# Nanobody edits against ribosome-binding factor A

A phenylalanine on a loop of ribosome-binding factor A, from Bacillales, is the landmark of this site. The starting nanobody gathers framework and CDR side chains around its ring, while also reaching a neighboring loop and a glutamine-bearing helix. All structures and binding outcomes here come from computer prediction, not from measurement.

Target: MVRIRVSRVGEQIKKVLSRIIQQEIKDPRIGFVTVTGVEMSGDLQIAKVYVSILGSSEQKQQTWQGLEKAKGFIRSELGHRIQLRHVPELIFVADQSLEYSENINRLLHDVHKQEKEEQ

Starting nanobody: QVQLQESGGGLVQPGGSLTLSCAASGYTDIPIMLGWFRQAPGKENEGVAAIDVETGTLTYADSVKGRFTISRDNAKDTVYLRMNSLKPEDTAIYYCASRVWDPDRGVMYTYWGQGTQVTVSS

Backbone model:
Amino acid sequence: MVRIRVSRVGEQIKKVLSRIIQQEIKDPRIGFVTVTGVEMSGDLQIAKVYVSILGSSEQKQQTWQGLEKAKGFIRSELGHRIQLRHVPELIFVADQSLEYSENINRLLHDVHKQEKEEQ
Amino acid sequence: QVQLQESGGGLVQPGGSLTLSCAASGYTDIPIMLGWFRQAPGKENEGVAAIDVETGTLTYADSVKGRFTISRDNAKDTVYLRMNSLKPEDTAIYYCASRVWDPDRGVMYTYWGQGTQVTVSS
Repeated sequence: MVRIRVSRVGEQIKKVLSRIIQQEIKDPRIGFVTVTGVEMSGDLQIAKVYVSILGSSEQKQQTWQGLEKAKGFIRSELGHRIQLRHVPELIFVADQSLEYSENINRLLHDVHKQEKEEQ
Repeated sequence: QVQLQESGGGLVQPGGSLTLSCAASGYTDIPIMLGWFRQAPGKENEGVAAIDVETGTLTYADSVKGRFTISRDNAKDTVYLRMNSLKPEDTAIYYCASRVWDPDRGVMYTYWGQGTQVTVSS
């Protein structure tokens, strides 16, 4: 019961944060961000917001700085749109699976290219 | 007003190809970043590919790397997404996006198109 409610709150917050971050932040440092997941603490006090960022290493770094600077604004906008007694603290976390998958995809691409050249 | 219009979506079999186009109009300043997002049924809007206009750097989500290619026609304010080796999980509404710096207001705007449907099914 508690785990199901916490999961549903996480999905609601994910939808709202996706819109806020992608469409409503005007900070020039924040580029193209995907909210890939939200994990709530059991007491709904903390939301870990997993993000994936498209861009060069420099654009990713600038986007991280922008997200941290805009955290208060993002939390305030979230509070206006959700019906929780307490608006959770936001912790932005890199989605490490994106970087790991990128390395694997590069290796697979190299293998496919090598196979074609050997034919 | 900046307006973005996608086209080129449709129904395609797995393994097939499509090329999406995004025609832009109404720019008062040069965009600094251009990209494609997609929203599958029941999922949130996911970044797919991007161009840094200043450096020309291209970036891709892992799920499409090696299969999709983003490009730009500088002369016509048009961005393309060439999609090869399409899979059922690529089924989504595809949106183009443009980030434009407004020096008069000192803010960044992100403009979105209305989307074009891509369906990959047998």

Positions count sequentially along each chain, without an antibody numbering scheme. Every edit is in the binder, and each mutant is made from and compared with the baseline, the best design up to that point.

## A to K at position 97, R to S at position 99

This CDR3 mutant scores below the starting design. Binder R99 covers target G31 and F32 and hydrogen bonds to the backbone of target D27 and I30, whereas the short serine only grazes F32. Lysine at 97 keeps the alanine's contact with that ring and adds a hydrogen bond to the target Q22 backbone. Losing the arginine's reach plausibly outweighs this gain, though crowding by the lysine may also contribute.

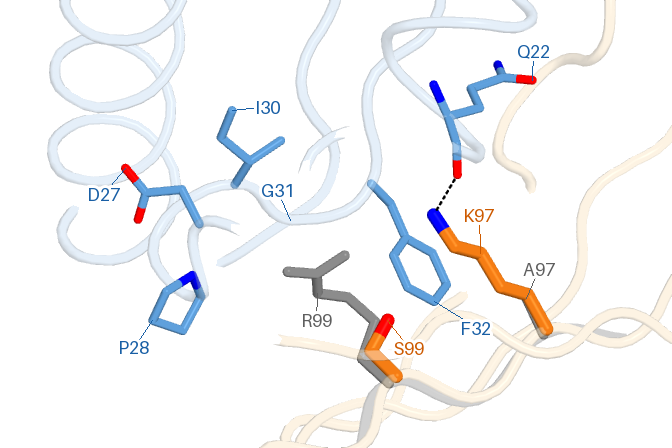
R to S at position 99 and A to K at position 97 near target Q22, D27, I30, G31 and F32, with old side chains gray, new ones orange and target residues blue. These views use one predicted model apiece and draw its polar contacts as dashes; the text follows the consensus of the predictions, so the two can differ.

## T to I at position 57

The edit is expected to reduce affinity sharply, and the mutant cannot be placed reliably on the target. Binder T57, in CDR2, only brushes target S56. Isoleucine replaces a hydroxyl with more hydrocarbon, but so faint a contact does not explain so large an effect.

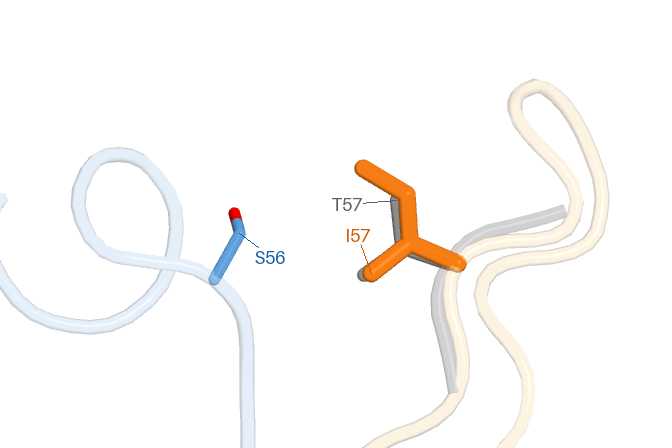
T to I at position 57 beside target S56, overlaid on the baseline pose.

## L to T at position 58

The modelled interaction gets stronger, and this mutant becomes the baseline. Neither residue at this CDR2 position keeps in touch with the target, and binder D52 stops packing against target Q59. The contacts leave the gain unexplained. Threonine generally suits beta strands, so the benefit could lie within the nanobody.

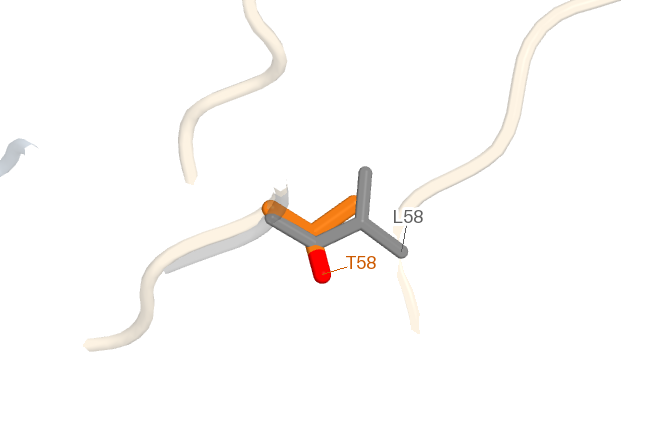
L to T at position 58, with no target residue near enough to draw.

## I to L at position 30, T to I at position 57

Together these edits are predicted to be very damaging. Binder position 30, in CDR1, stays clear of the target, while the new I57 skims target S56. The binder shifts, and its framework gives up contacts with target K15 and Q22, although binder R99 gains a hydrogen bond to the Q22 backbone. Isoleucine at 57 is the likelier cause, given its result alone.

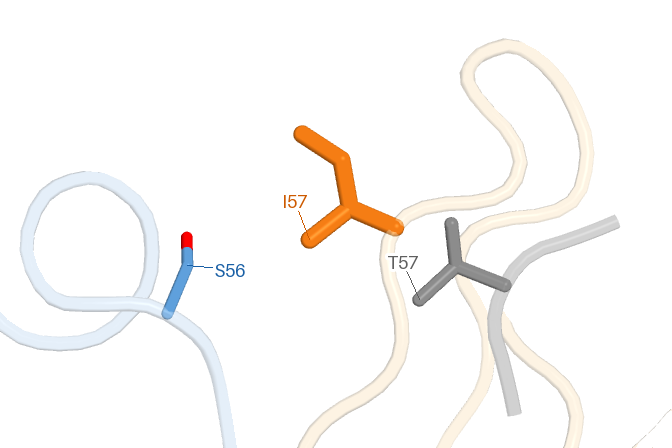
T to I at position 57 next to target S56.

## T to L at position 59, M to W at position 108, T to V at position 110

This mutant scores far below the baseline, with no dependable binding arrangement. In the baseline, binder T59 hydrogen bonds to the target G55 backbone, which a leucine side chain cannot do. Binder M108 rests on target P28 and pairs backbones with K26, while binder T110 lightly touches target Q22. The lost hydroxyl at 59 and a rigid indole replacing flexible methionine are both plausible causes.

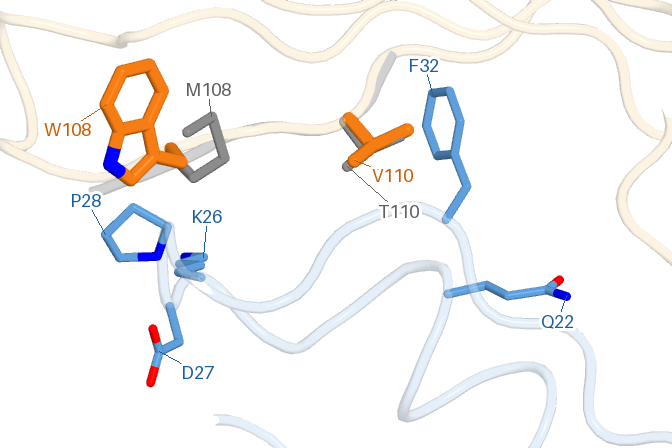
M to W at position 108 and T to V at position 110 near target Q22, K26, P28 and F32, overlaid on the baseline pose.

## G to H at position 35, A to P at position 50, V to W at position 107

A large drop in affinity is expected, and the prediction settles on no clear complex. Binder G35 lies just at the edge of target F32, binder A50 sits against target F32 and L54, and binder V107 leans on target K26. Histidine and tryptophan add bulk, while proline removes a backbone NH from a strand. Any of these could upset the fit.

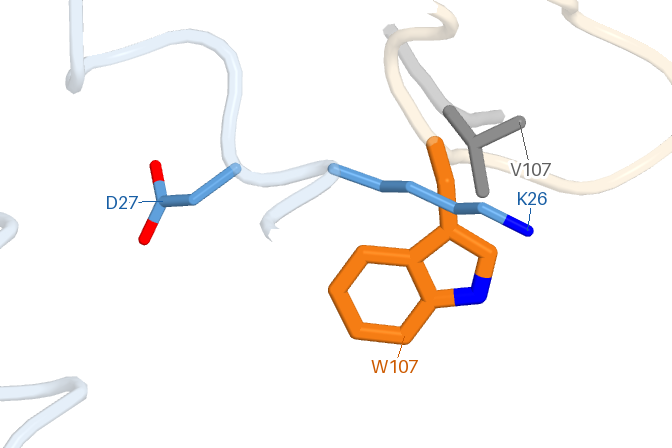
V to W at position 107 by target K26 and D27, overlaid on the baseline pose.

## D to V at position 52, T to K at position 59, Y to F at position 109

The modelled interaction gets much weaker, and the nanobody docks differently. Binder D52 and T59 had hydrogen bonded to target Q59 and the G55 backbone, respectively. Now the valine grazes target Q22 and Q23, and the lysine bonds to the backbone of target I21 and I30. Binder position 109 loses its faint touch on target K26. Removing the polar CDR2 anchors may be what frees the binder to move.

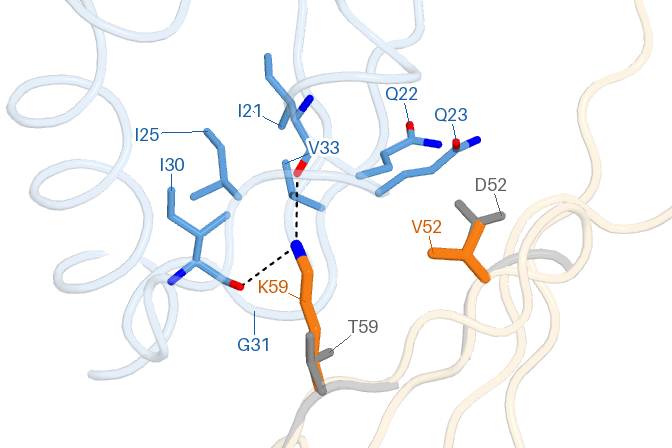
T to K at position 59 and D to V at position 52 near target I21, Q22, Q23 and I30, with the old binder overlaid on the new pose.

## A to W at position 97

Alone, this edit is predicted to be severely harmful, leaving the binder's placement uncertain. Binder A97 meets target F32 with just a methyl group. The ring probably occupies the space that a tryptophan would need.

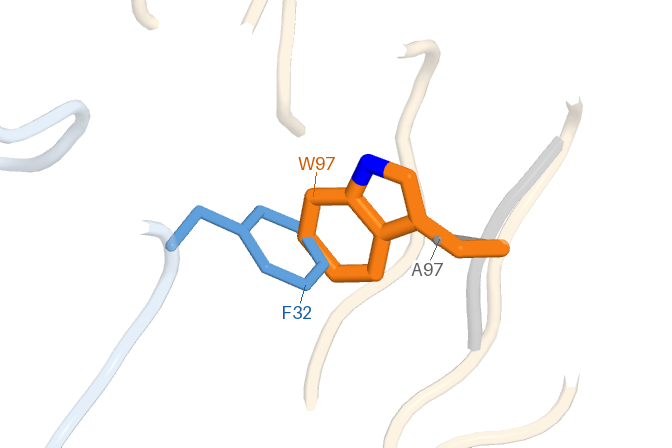
A to W at position 97 against target F32, overlaid on the baseline pose.

## E to K at position 54, Y to R at position 109

The pair is expected to enhance affinity and is carried into the baseline. Where the tyrosine only brushed target K26, binder R109 lies against target Q23 and hydrogen bonds to it, a natural pairing of guanidinium and amide. Binder position 54 has no lasting contact with either charge.

The pose also shifts. Binder F37 trades target Q22 for L54, binder T59 bonds to the target S56 backbone, and binder E44 loses packing on target K14 and K15. The arginine offers the more visible explanation, but neither edit is tested alone.

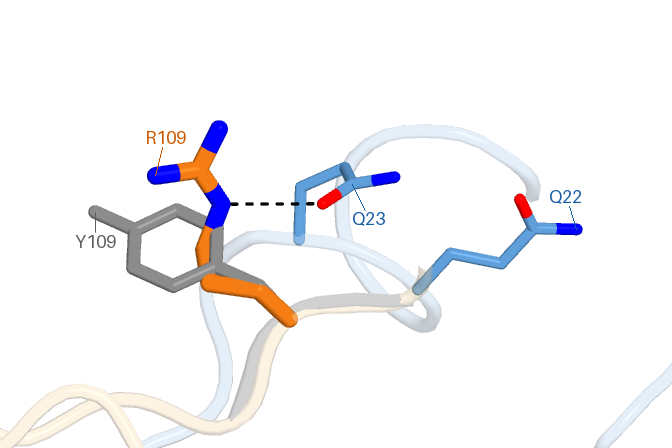
Y to R at position 109 near target Q22 and Q23, with the old binder overlaid on the new pose.

## I to G at position 30, D to E at position 52, V to S at position 100

This combination is predicted to be advantageous and becomes the next baseline. Binder D52 hydrogen bonded to target Q59, whereas glutamate, one methylene longer, bonds to both the side chain and backbone of target S56. That may secure CDR2 better. Binder positions 30 and 100 make no lasting contact before or after, but could help through loop shape.

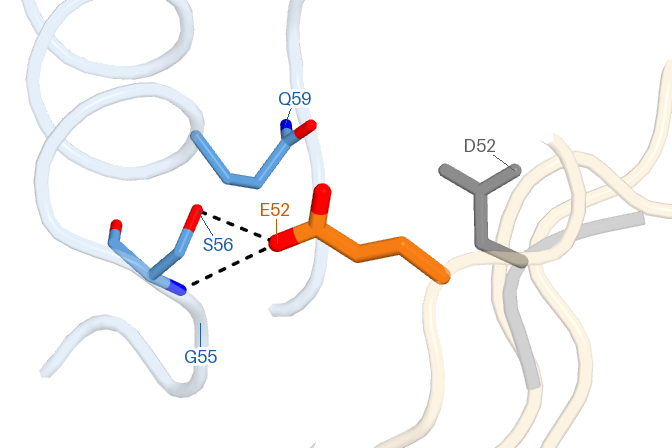
D to E at position 52 among target G55, S56 and Q59.

## I to A at position 32, S to A at position 100

Both edits together are predicted to be tolerated, with about the same result as the baseline, which is kept. Binder I32 gives up only a glancing contact with target P28, and binder position 100 remains off the interface. Neither side chain appears to contribute much.

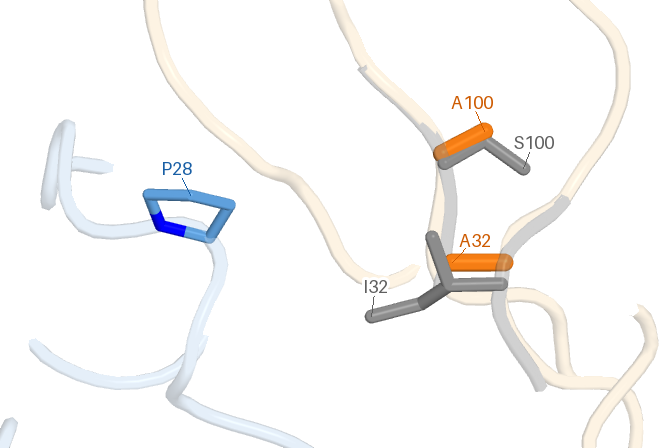
I to A at position 32 and S to A at position 100, with target P28.

## G to F at position 35, A to L at position 97, V to F at position 107

The mutant scores well below the baseline and yields no trustworthy pose. Binder G35 and A97 both border target F32, while binder V107 nestles against target E24, I25 and K26. Every edit enlarges a side chain, so crowding is a reasonable guess.

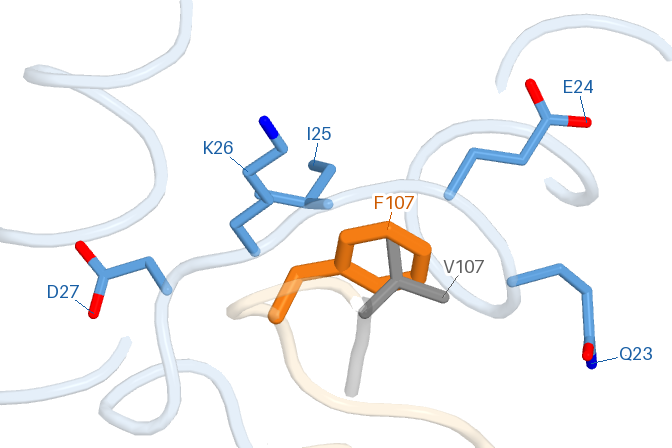
V to F at position 107 along target Q23 to D27, overlaid on the baseline pose.

## T to S at position 57, S to I at position 98, T to K at position 110

Affinity is expected to fall steeply. In this baseline, binder T110 touches target F32 and uses its backbone to hydrogen bond with target Q22 and Q23. Lysine keeps the ring contact but bonds to the target G31 backbone instead. Binder position 57 loses its light touch on target S56, and position 98 still only skims target F32.

The binder shifts, regaining framework contacts on the target helix while its E52 and T59 lose their bonds to the target S56 backbone. The long lysine may pull CDR3 out of register, although its effect is not isolated.

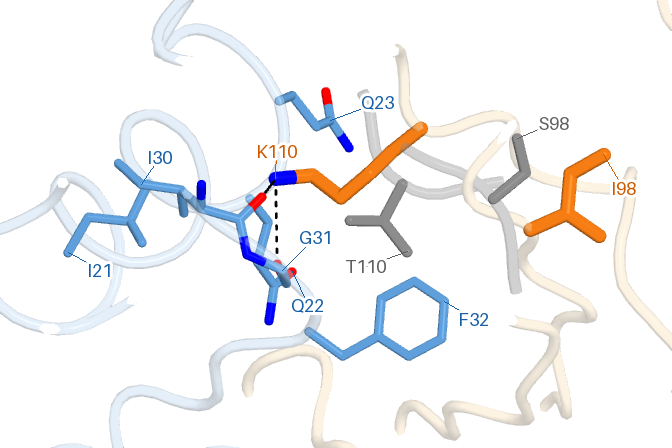
T to K at position 110 and S to I at position 98 near target Q22, Q23, G31 and F32.

## R to I at position 105, R to Y at position 109, T to M at position 110

These CDR3 edits are predicted to be highly damaging. Binder Y109 still rests on target Q23 and binder M110 on target Q22 and F32, but the hydrogen bonds from both positions disappear, as does the one from binder W112 to target Q22. Binder position 105 loses a slight contact with target Q23 and E24. Packing alone seems a poor substitute for hydrogen bonds to these glutamines.

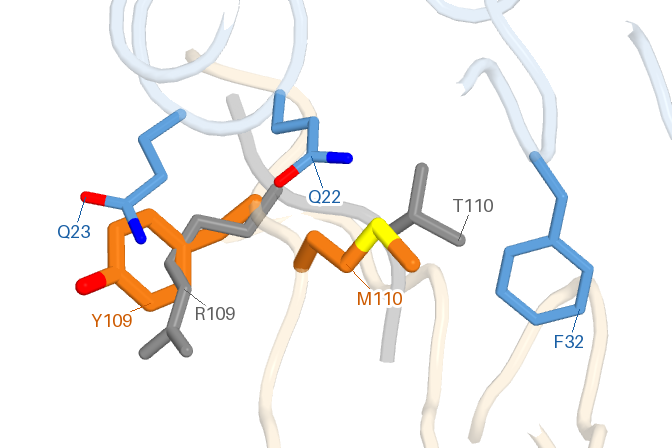
T to M at position 110 and R to Y at position 109 beside target Q22, Q23 and F32.

## A to Y at position 97, V to W at position 107, M to Y at position 108

With these aromatics, the modelled interaction gets far weaker. Binder W107 keeps only target K26 from the valine's contacts. Binder Y108 stays on target P28 but lacks the methionine's backbone pairing with target I25. Binder Y97 still meets target F32, yet binder M33 and A50 lose that ring as the pose shifts, and binder E44 nears the like-charged target E11. The added bulk appears to pry the interface apart.

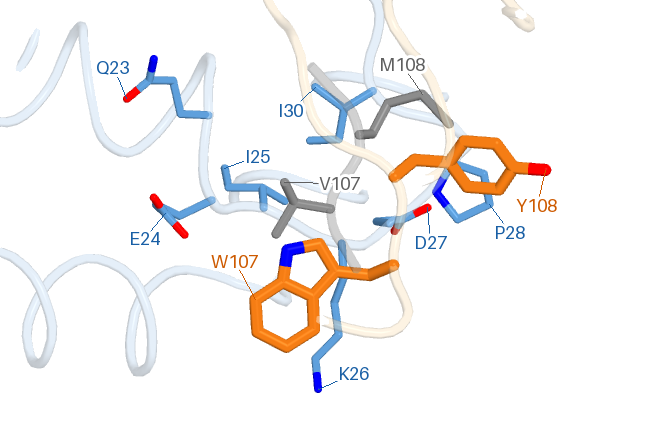
M to Y at position 108 and V to W at position 107 along target E24 to P28.

## G to F at position 35

This single edit is predicted to be very harmful, and no convincing complex emerges. Binder G35 hardly touches target F32, but having no side chain probably leaves room for the ring. That reading fits the earlier mutants with histidine or phenylalanine here.

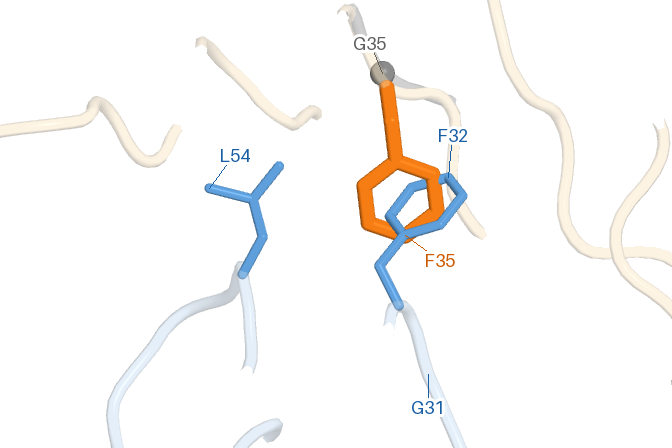
G to F at position 35 near target G31, F32 and L54, overlaid on the baseline pose.

## S to L at position 98, G to S at position 106, R to W at position 109

The mutant scores far below the baseline, and its docking is unresolved. Binder S98 and G106 make only marginal contact with target F32 and K26, respectively, while binder R109 hydrogen bonds to target Q23. Tryptophan is unlikely to reproduce that bond, and the other edits could reshape CDR3.

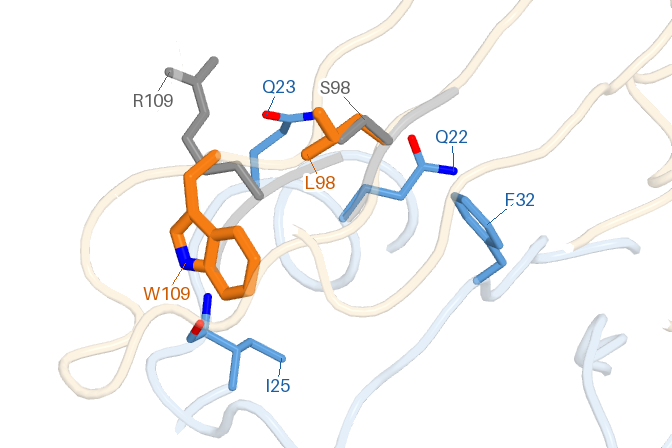
R to W at position 109 and S to L at position 98 near target Q22, Q23, I25 and F32, overlaid on the baseline pose.

## What the predictions favor

The best design carries I to G at position 30, D to E at position 52, E to K at position 54, L to T at position 58, V to S at position 100 and Y to R at position 109. It scores far above the start, with a confidently predicted interface.

Final nanobody: QVQLQESGGGLVQPGGSLTLSCAASGYTDGPIMLGWFRQAPGKENEGVAAIEVKTGTTTYADSVKGRFTISRDNAKDTVYLRMNSLKPEDTAIYYCASRSWDPDRGVMRTYWGQGTQVTVSS

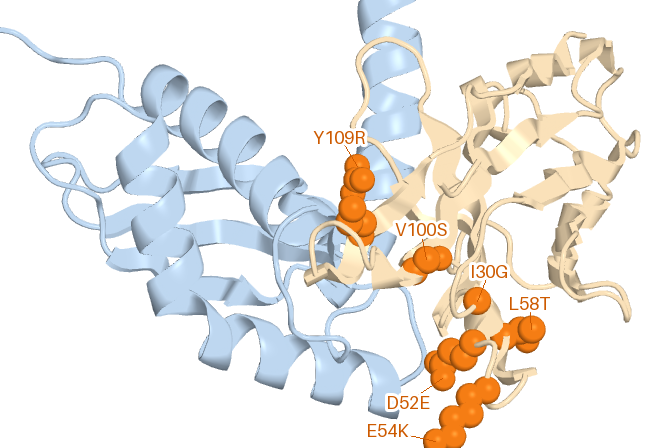
The final complex, with the target pale blue, the binder pale orange and side chains that differ from the start as orange spheres.

The predictions favor a hydrophobic cradle with room for target F32, formed by binder M33, F37, A50 and A97 and flanked by R99 and T110. Binder positions 35 and 97 should stay small, since a large aromatic at either is enough to spoil the modelled complex.

Around the cradle, the favored contacts are largely polar. Binder R99 reaches the backbone of target Q22, I30 and G31, while binder R109, the T110 backbone and W112 hydrogen bond with the target's Q22 and Q23. Binder E52 and T59 hold target S56, and binder E44 forms a salt bridge with target K14. Binder V107 and M108 follow the target loop from E24 to P28.

The predictions argue against isoleucine at binder position 57. With less certainty, because the edits come in groups, they also argue against aromatics at 107 and 108 and against giving up the hydrogen bonds at 52, 59, 99, 109 and 110.